Tuning a minibinder against the glycine cleavage system H protein

Our target was the lipoyl-binding domain of the glycine cleavage system H protein from Parasynechococcus marenigrum. The site comprised an exposed strand, the short helix after it, and a neighboring patch of tyrosine, proline and lysine. All structures and binding outcomes here were computed, and none was measured.

The target sequence: LVRVGISAFAVDQLGDIVFVDLPDVGDSLDKGATFGSVESVKAVEDMYAPVAGEVVQRNEAVLASPEELQNDPHGEGWLLVLR

The starting binder, 88 residues long: GNYSVNGLTVDVDVTDNGDGTVVIDYDIIRGDKVMGQIVEMPKDEATDEEIRDMIATMAEPVFGIELEVVYDAKTQTLKIKILRYLNN

The two are predicted to dock like this:
Amino acid sequence: LVRVGISAFAVDQLGDIVFVDLPDVGDSLDKGATFGSVESVKAVEDMYAPVAGEVVQRNEAVLASPEELQNDPHGEGWLLVLR
Amino acid sequence: GNYSVNGLTVDVDVTDNGDGTVVIDYDIIRGDKVMGQIVEMPKDEATDEEIRDMIATMAEPVFGIELEVVYDAKTQTLKIKILRYLNN
């Protein structure tokens, strides 16, 4: 399993995060393909798959409360689990 | 490690969790644009080749550059070569 998130440095550069878009569980991602987006007060940035795989889990807490990305990007602010 | 060439910076840190997984924390920076990810994966899948390919694959769609990552096992040196700029 591969867990994917945004680095703390990248989150800090985005500013306040207001919306996160993630793929559905069961979707397949190709390496380097966009899988979703993060919208901040400054910009919308696409997110890209670091490895190919099927989405087996997504972080519903971040979808419901995007500020979790900023609070704990390494821990509770994870985005996807891929197989 | 941190590697910079021609205005592009790549910073990669790999942490061994001790349970058979590793965390790869990388940032790719060019000017004011940043692409940074944290990837936790099985240690035996996080080869030097996989990490090189991960970084090289991201550079094109995010920064519009074609990138070659070169690993020299003899010196244990990771080098980055910009091959071309796609949208500049």

The binder's fourth strand paired with the target, with Gly36, Ile38 and Glu40 making backbone hydrogen bonds to target Ser7, Gly5 and Arg3. Its third strand reached target Phe9, and its helix lay across target Lys31, Tyr48 and Pro50. Each mutant was made from the best design so far, the incumbent.

We begin with V39W/E50V/M54F. Binder Val39 and Met54 rested on target Pro50, while binder Glu50 formed a salt bridge with target Lys31. When this mutant was modeled, the complex was essentially unaffected, and the starting design stayed. Trp39 added target Val4 and Phe54 added target Tyr48, but the salt bridge disappeared, so gains and losses may have canceled.

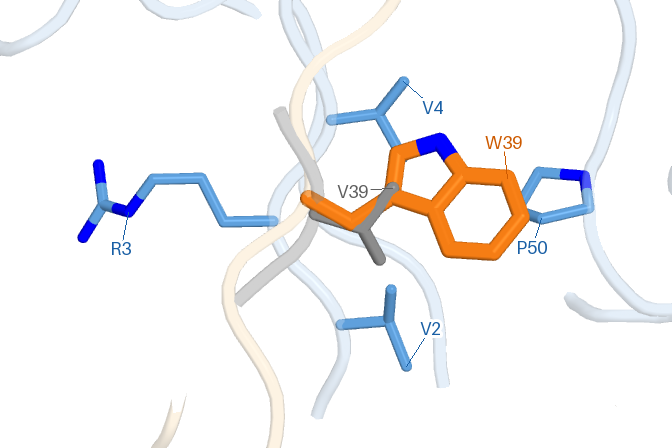
V39W beside target Val4 and Pro50, with the old side chain gray, the new one orange and target residues blue. These views use one predicted model apiece and draw its polar contacts as dashes; the text follows the consensus of the predictions, so the two can differ.

In V23Y/I38A, binder Val23 had no steady partner, whereas Ile38 lay against target Ile6, Ser7 and His74. Against the incumbent, the pair was predicted to leave binding about the same, and it was set aside. Ala38 kept only the backbone bond, while Tyr23 touched and hydrogen-bonded to target His74, perhaps compensating for the missing isoleucine.

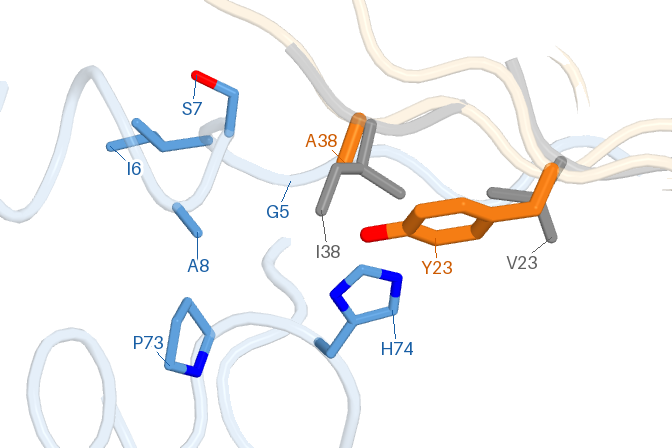
I38A and V23Y near target Gly5, Ile6, Ser7 and His74.

V39E/T57E put acids where the binder had touched target Pro50 and Lys31, respectively. Introduced together, they gave a predicted affinity that was conserved, and the incumbent stood. Glu39 contacted target Val4 and Pro50, and Glu57 met target Lys31 without a salt bridge. The nonpolar stem of glutamate may have done the old residues' work.

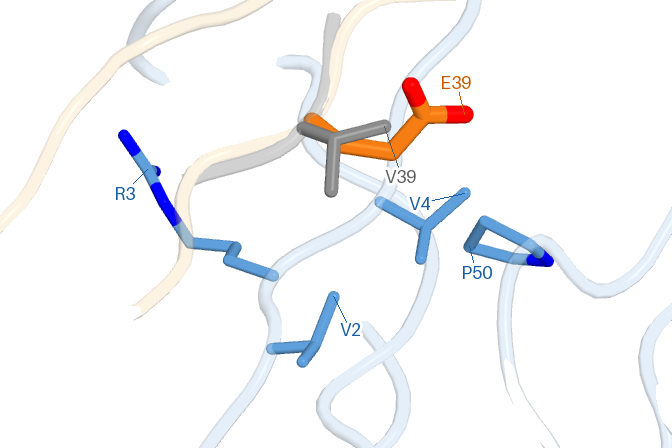
V39E with target Val4 and Pro50.

Q37L replaced a binder glutamine that hydrogen-bonded to the backbone of target Tyr48 and touched Pro50. Predicted binding moved in neither direction, so the glutamine stayed. Leucine kept the proline contact without the hydrogen bond, suggesting that a similarly sized nonpolar residue could substitute.

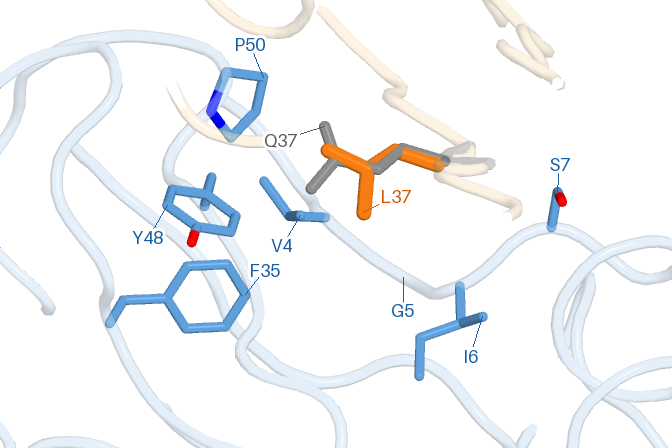
Q37L among target Phe35, Tyr48 and Pro50.

P61V changed a proline in the binder's helix that leaned on target Tyr48. In this mutant, predicted binding was greatly enhanced, and it became the incumbent. Val61 retained the tyrosine and also reached target Gly32. It may have fitted the surface more closely, and replacing proline also restores a backbone amide hydrogen, which could have steadied the helix.

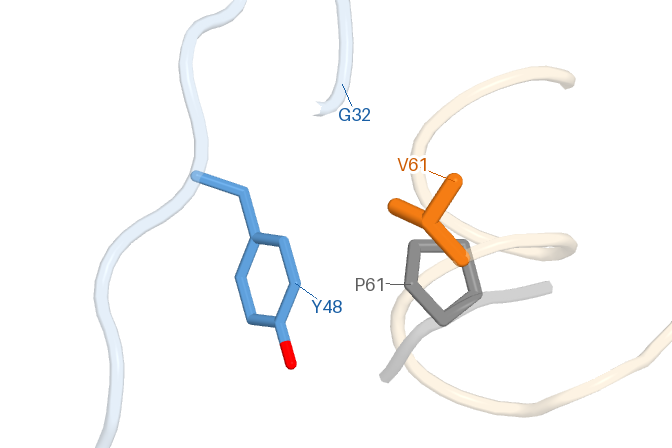
P61V beside target Gly32 and Tyr48.

Q37W returned to the binder glutamine next to target Tyr48 and Pro50. This variant was predicted to be a worse binder than the incumbent and was dropped. Trp37 spread over target Val4, Gly5, Ile6, Phe35, Met47 and Pro50, but binder Met54 and Met58 lost hold of that proline. Since leucine had managed without the hydrogen bond, the likelier trouble was bulk displacing the helix.

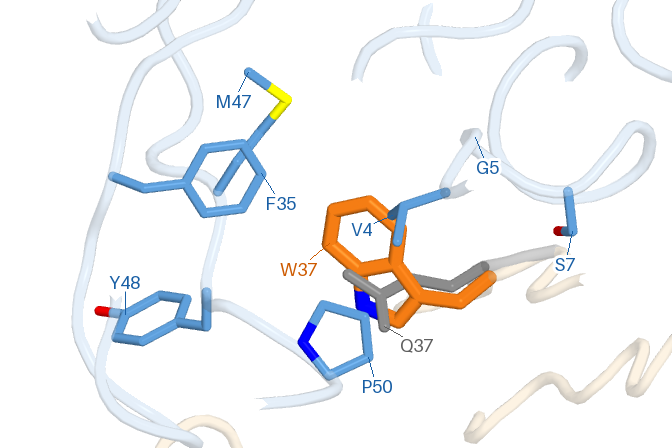
Q37W among target Val4, Phe35, Met47 and Pro50.

N6D/A73I altered two binder loop residues, neither in steady contact with the target. When it was modeled, the complex was stabilized, and both mutations were carried forward. The new residues found no partners either, so the contacts did not explain the gain.

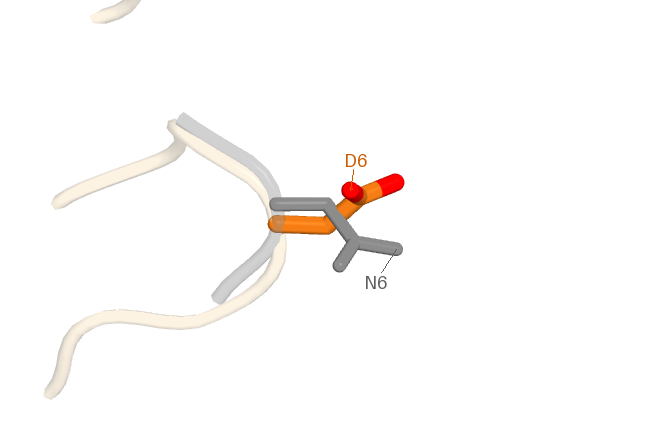
N6D, with no target residue close enough to be drawn.

In M41R/D48N/R52Q, binder Met41 touched target Val2, while Asp48 and Arg52 in the binder's helix had no lasting target contacts. The trio was predicted to make a slightly better binder, and it became the incumbent. Arg41 still touched Val2, and binder Asp53 regained the salt bridge to target Lys31 seen at the start. That bridge may have helped, but no single mutation could be credited.

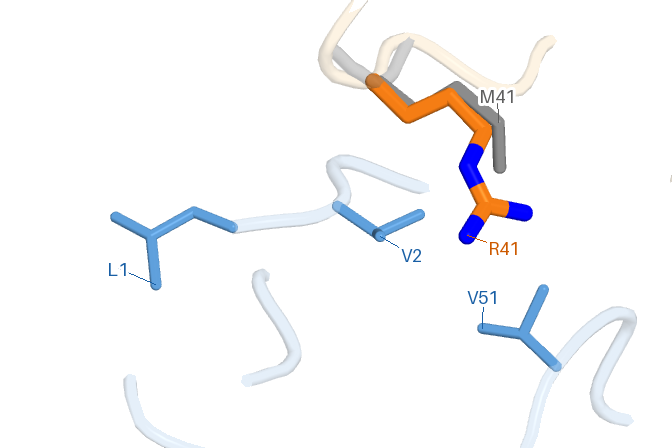
M41R near target Leu1, Val2 and Val51.

N48S changed the binder's newly acquired asparagine, which had no steady target partner. The computed affinity was conserved, and Asn48 remained. Serine also stayed out of the interface, consistent with a tolerant position.

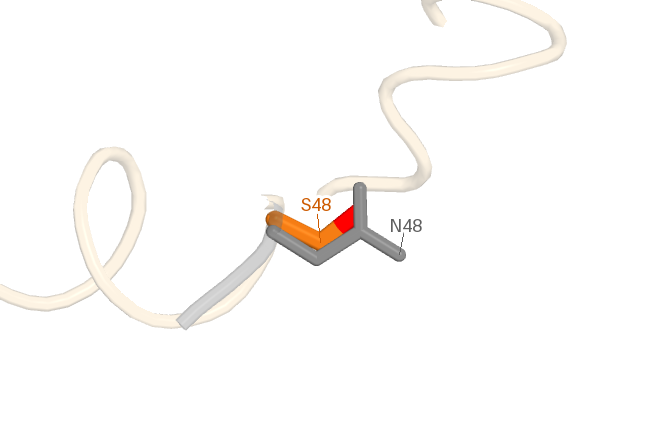
N48S, with no target residue within drawing distance.

I38Q/E40V changed two residues of the binder's pairing strand: Ile38, against target Ile6, Ser7 and His74, and Glu40, salt-bridged to target Arg3. Predicted binding went sharply downward, and the mutant was rejected. Both backbone pairings survived, and Gln38 added hydrogen bonds to target His74 and the Ile6 backbone, but Val40 could only lie against Arg3. Losing the charge pair, burying a polar amide, or both may have been responsible.

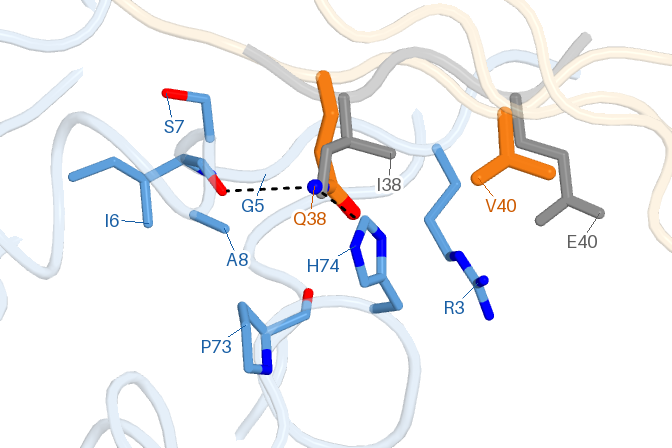
I38Q and E40V with target Arg3, Gly5, Ile6 and His74.

In R30E/Q37N/E49K, only binder Gln37 had steady target contacts, at Tyr48 and Pro50. Modeled binding was diminished, and the incumbent held. The shorter Asn37 bonded to the backbone of target Gly5 instead of Tyr48, while Glu30 and Lys49 found no partners. Binder Asp53 lost its bridge and Val61 left target Tyr48, so the helix may have shifted.

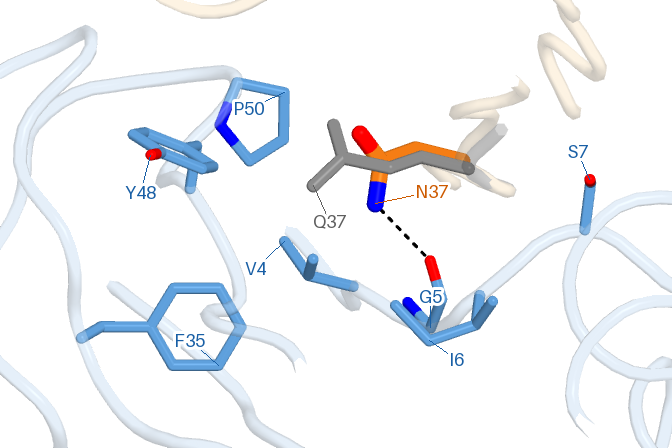
Q37N among target Gly5, Tyr48 and Pro50.

Next came D25S/D27T/V61I. Binder Asp25 grazed target Ser7 and His74, Asp27 hydrogen-bonded to target Ser7 and touched Phe9, and Val61 met target Gly32 and Tyr48. The variant was predicted to bind worse than the incumbent and was not kept. Ser25 and Ile61 preserved their predecessors' contacts, but Thr27 lost the Ser7 bond, a plausible cause that was not tested alone.

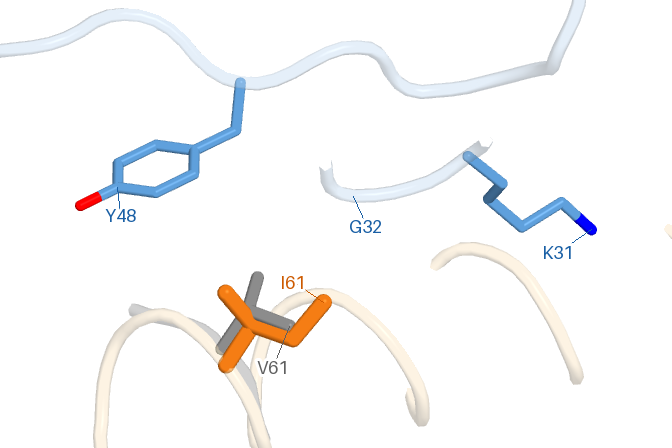
V61I beside target Lys31, Gly32 and Tyr48.

Y26T/G36Y replaced binder Tyr26, which brushed target Ser7 and Pro50, and binder Gly36, whose backbone paired with Ser7. The modeled complex was strongly destabilized, and the pair was discarded. Tyr36 reached target Phe9 and Ala10 but lost the backbone bond, and binder Asp27 and Ile29 came away from the target. The new ring may have crowded this corner, though Thr26, which made no steady contact, could also have weakened the binder's fold.

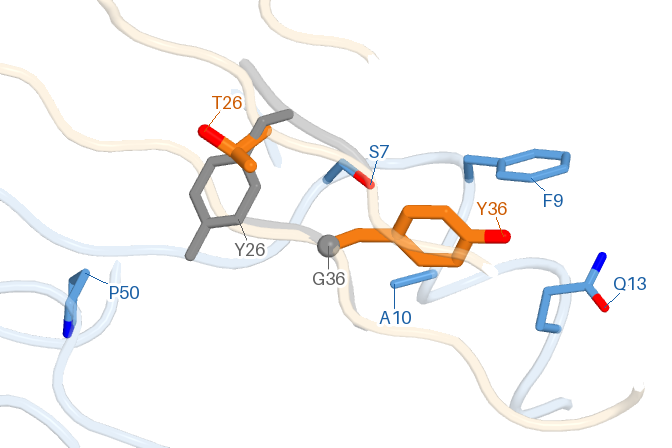
G36Y and Y26T near target Ser7, Phe9, Ala10 and Pro50.

D27T/V61P/I73L involved binder Asp27, at target Ser7 and Phe9, binder Val61, at target Gly32 and Tyr48, and a loop isoleucine with no target partner. It was predicted to leave a far poorer binder, so the incumbent stayed. Thr27 again lacked the Ser7 bond, Pro61 gave up Gly32, and Leu73 remained out of contact. The proline probably accounted for much of the loss, given how much its removal alone had helped.

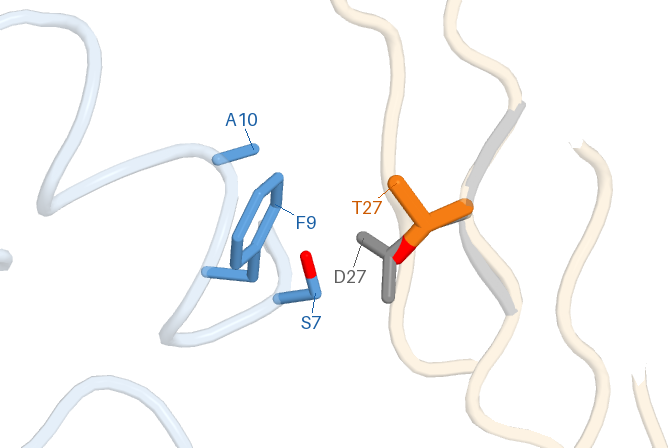
D27T with target Ser7, Phe9 and Ala10.

R41M/N48D/T75K restored two original binder residues and changed a loop threonine. Of the three, only Arg41 touched the target, at Val2. Predicted affinity was conserved, and the incumbent was retained. Met41 kept that contact, and the other two made none. Binder Val61 lost target Gly32 at no evident cost, hinting that its advantage over proline lay more in the helix backbone.

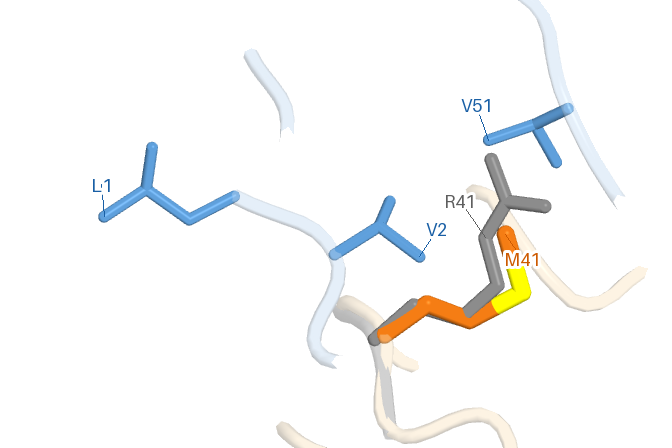
R41M near target Leu1, Val2 and Val51.

In Y26Q/E40Y/M58I, binder Tyr26 lightly touched target Ser7 and Pro50, Glu40 bridged to target Arg3, and Met58 covered target Tyr48, Ala49 and Pro50. Computed binding fell steeply, and the mutant was dropped. Tyr40 kept the backbone pairing and bonded to the backbone of target His74, but the salt bridge was gone. Ile58 missed Ala49, and Gln26 had no steady contact. Any of these could have contributed.

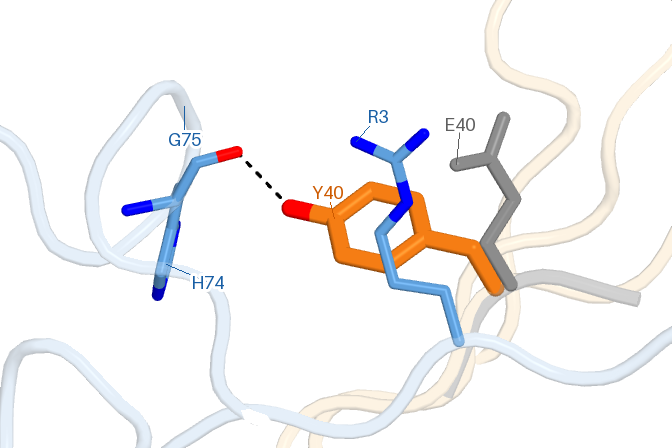
E40Y beside target Arg3, His74 and Gly75.

The best design overall carried N6D/M41R/D48N/R52Q/P61V/A73I. It was predicted to bind far better than the start, with a confidently modeled interface.

Its sequence: GNYSVDGLTVDVDVTDNGDGTVVIDYDIIRGDKVMGQIVERPKDEATNEEIQDMIATMAEVVFGIELEVVYDIKTQTLKIKILRYLNN

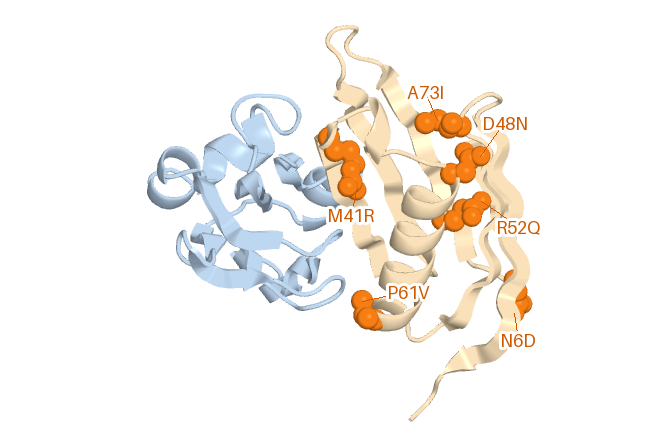
The whole final complex, with the target pale blue, the binder pale orange and side chains that differ from the start as orange spheres.

So what did this target want? The predictions favored a binder strand paired through positions 36, 38 and 40, with glycine, isoleucine and glutamate there, although alanine served at 38 alongside Tyr23. Every mutant that replaced binder Gly36, Glu40 or Tyr26 fared far worse, and both that replaced Asp27 lost ground, always in company with other mutations. Binder Ile29 and Val34 supplied nonpolar cover for target Phe9.

On the binder's helix, the clearest preference was valine over proline at 61, beside target Tyr48. The favored design also kept Met54 and Met58 over target Pro50 and acids near target Lys31. Binder positions 39 and 41 accepted varied side chains, while 37 suited glutamine or leucine. Above all, the predictions argued against proline at 61, tryptophan at 37, and extra contacts bought at the expense of strand pairing or the seating of the helix.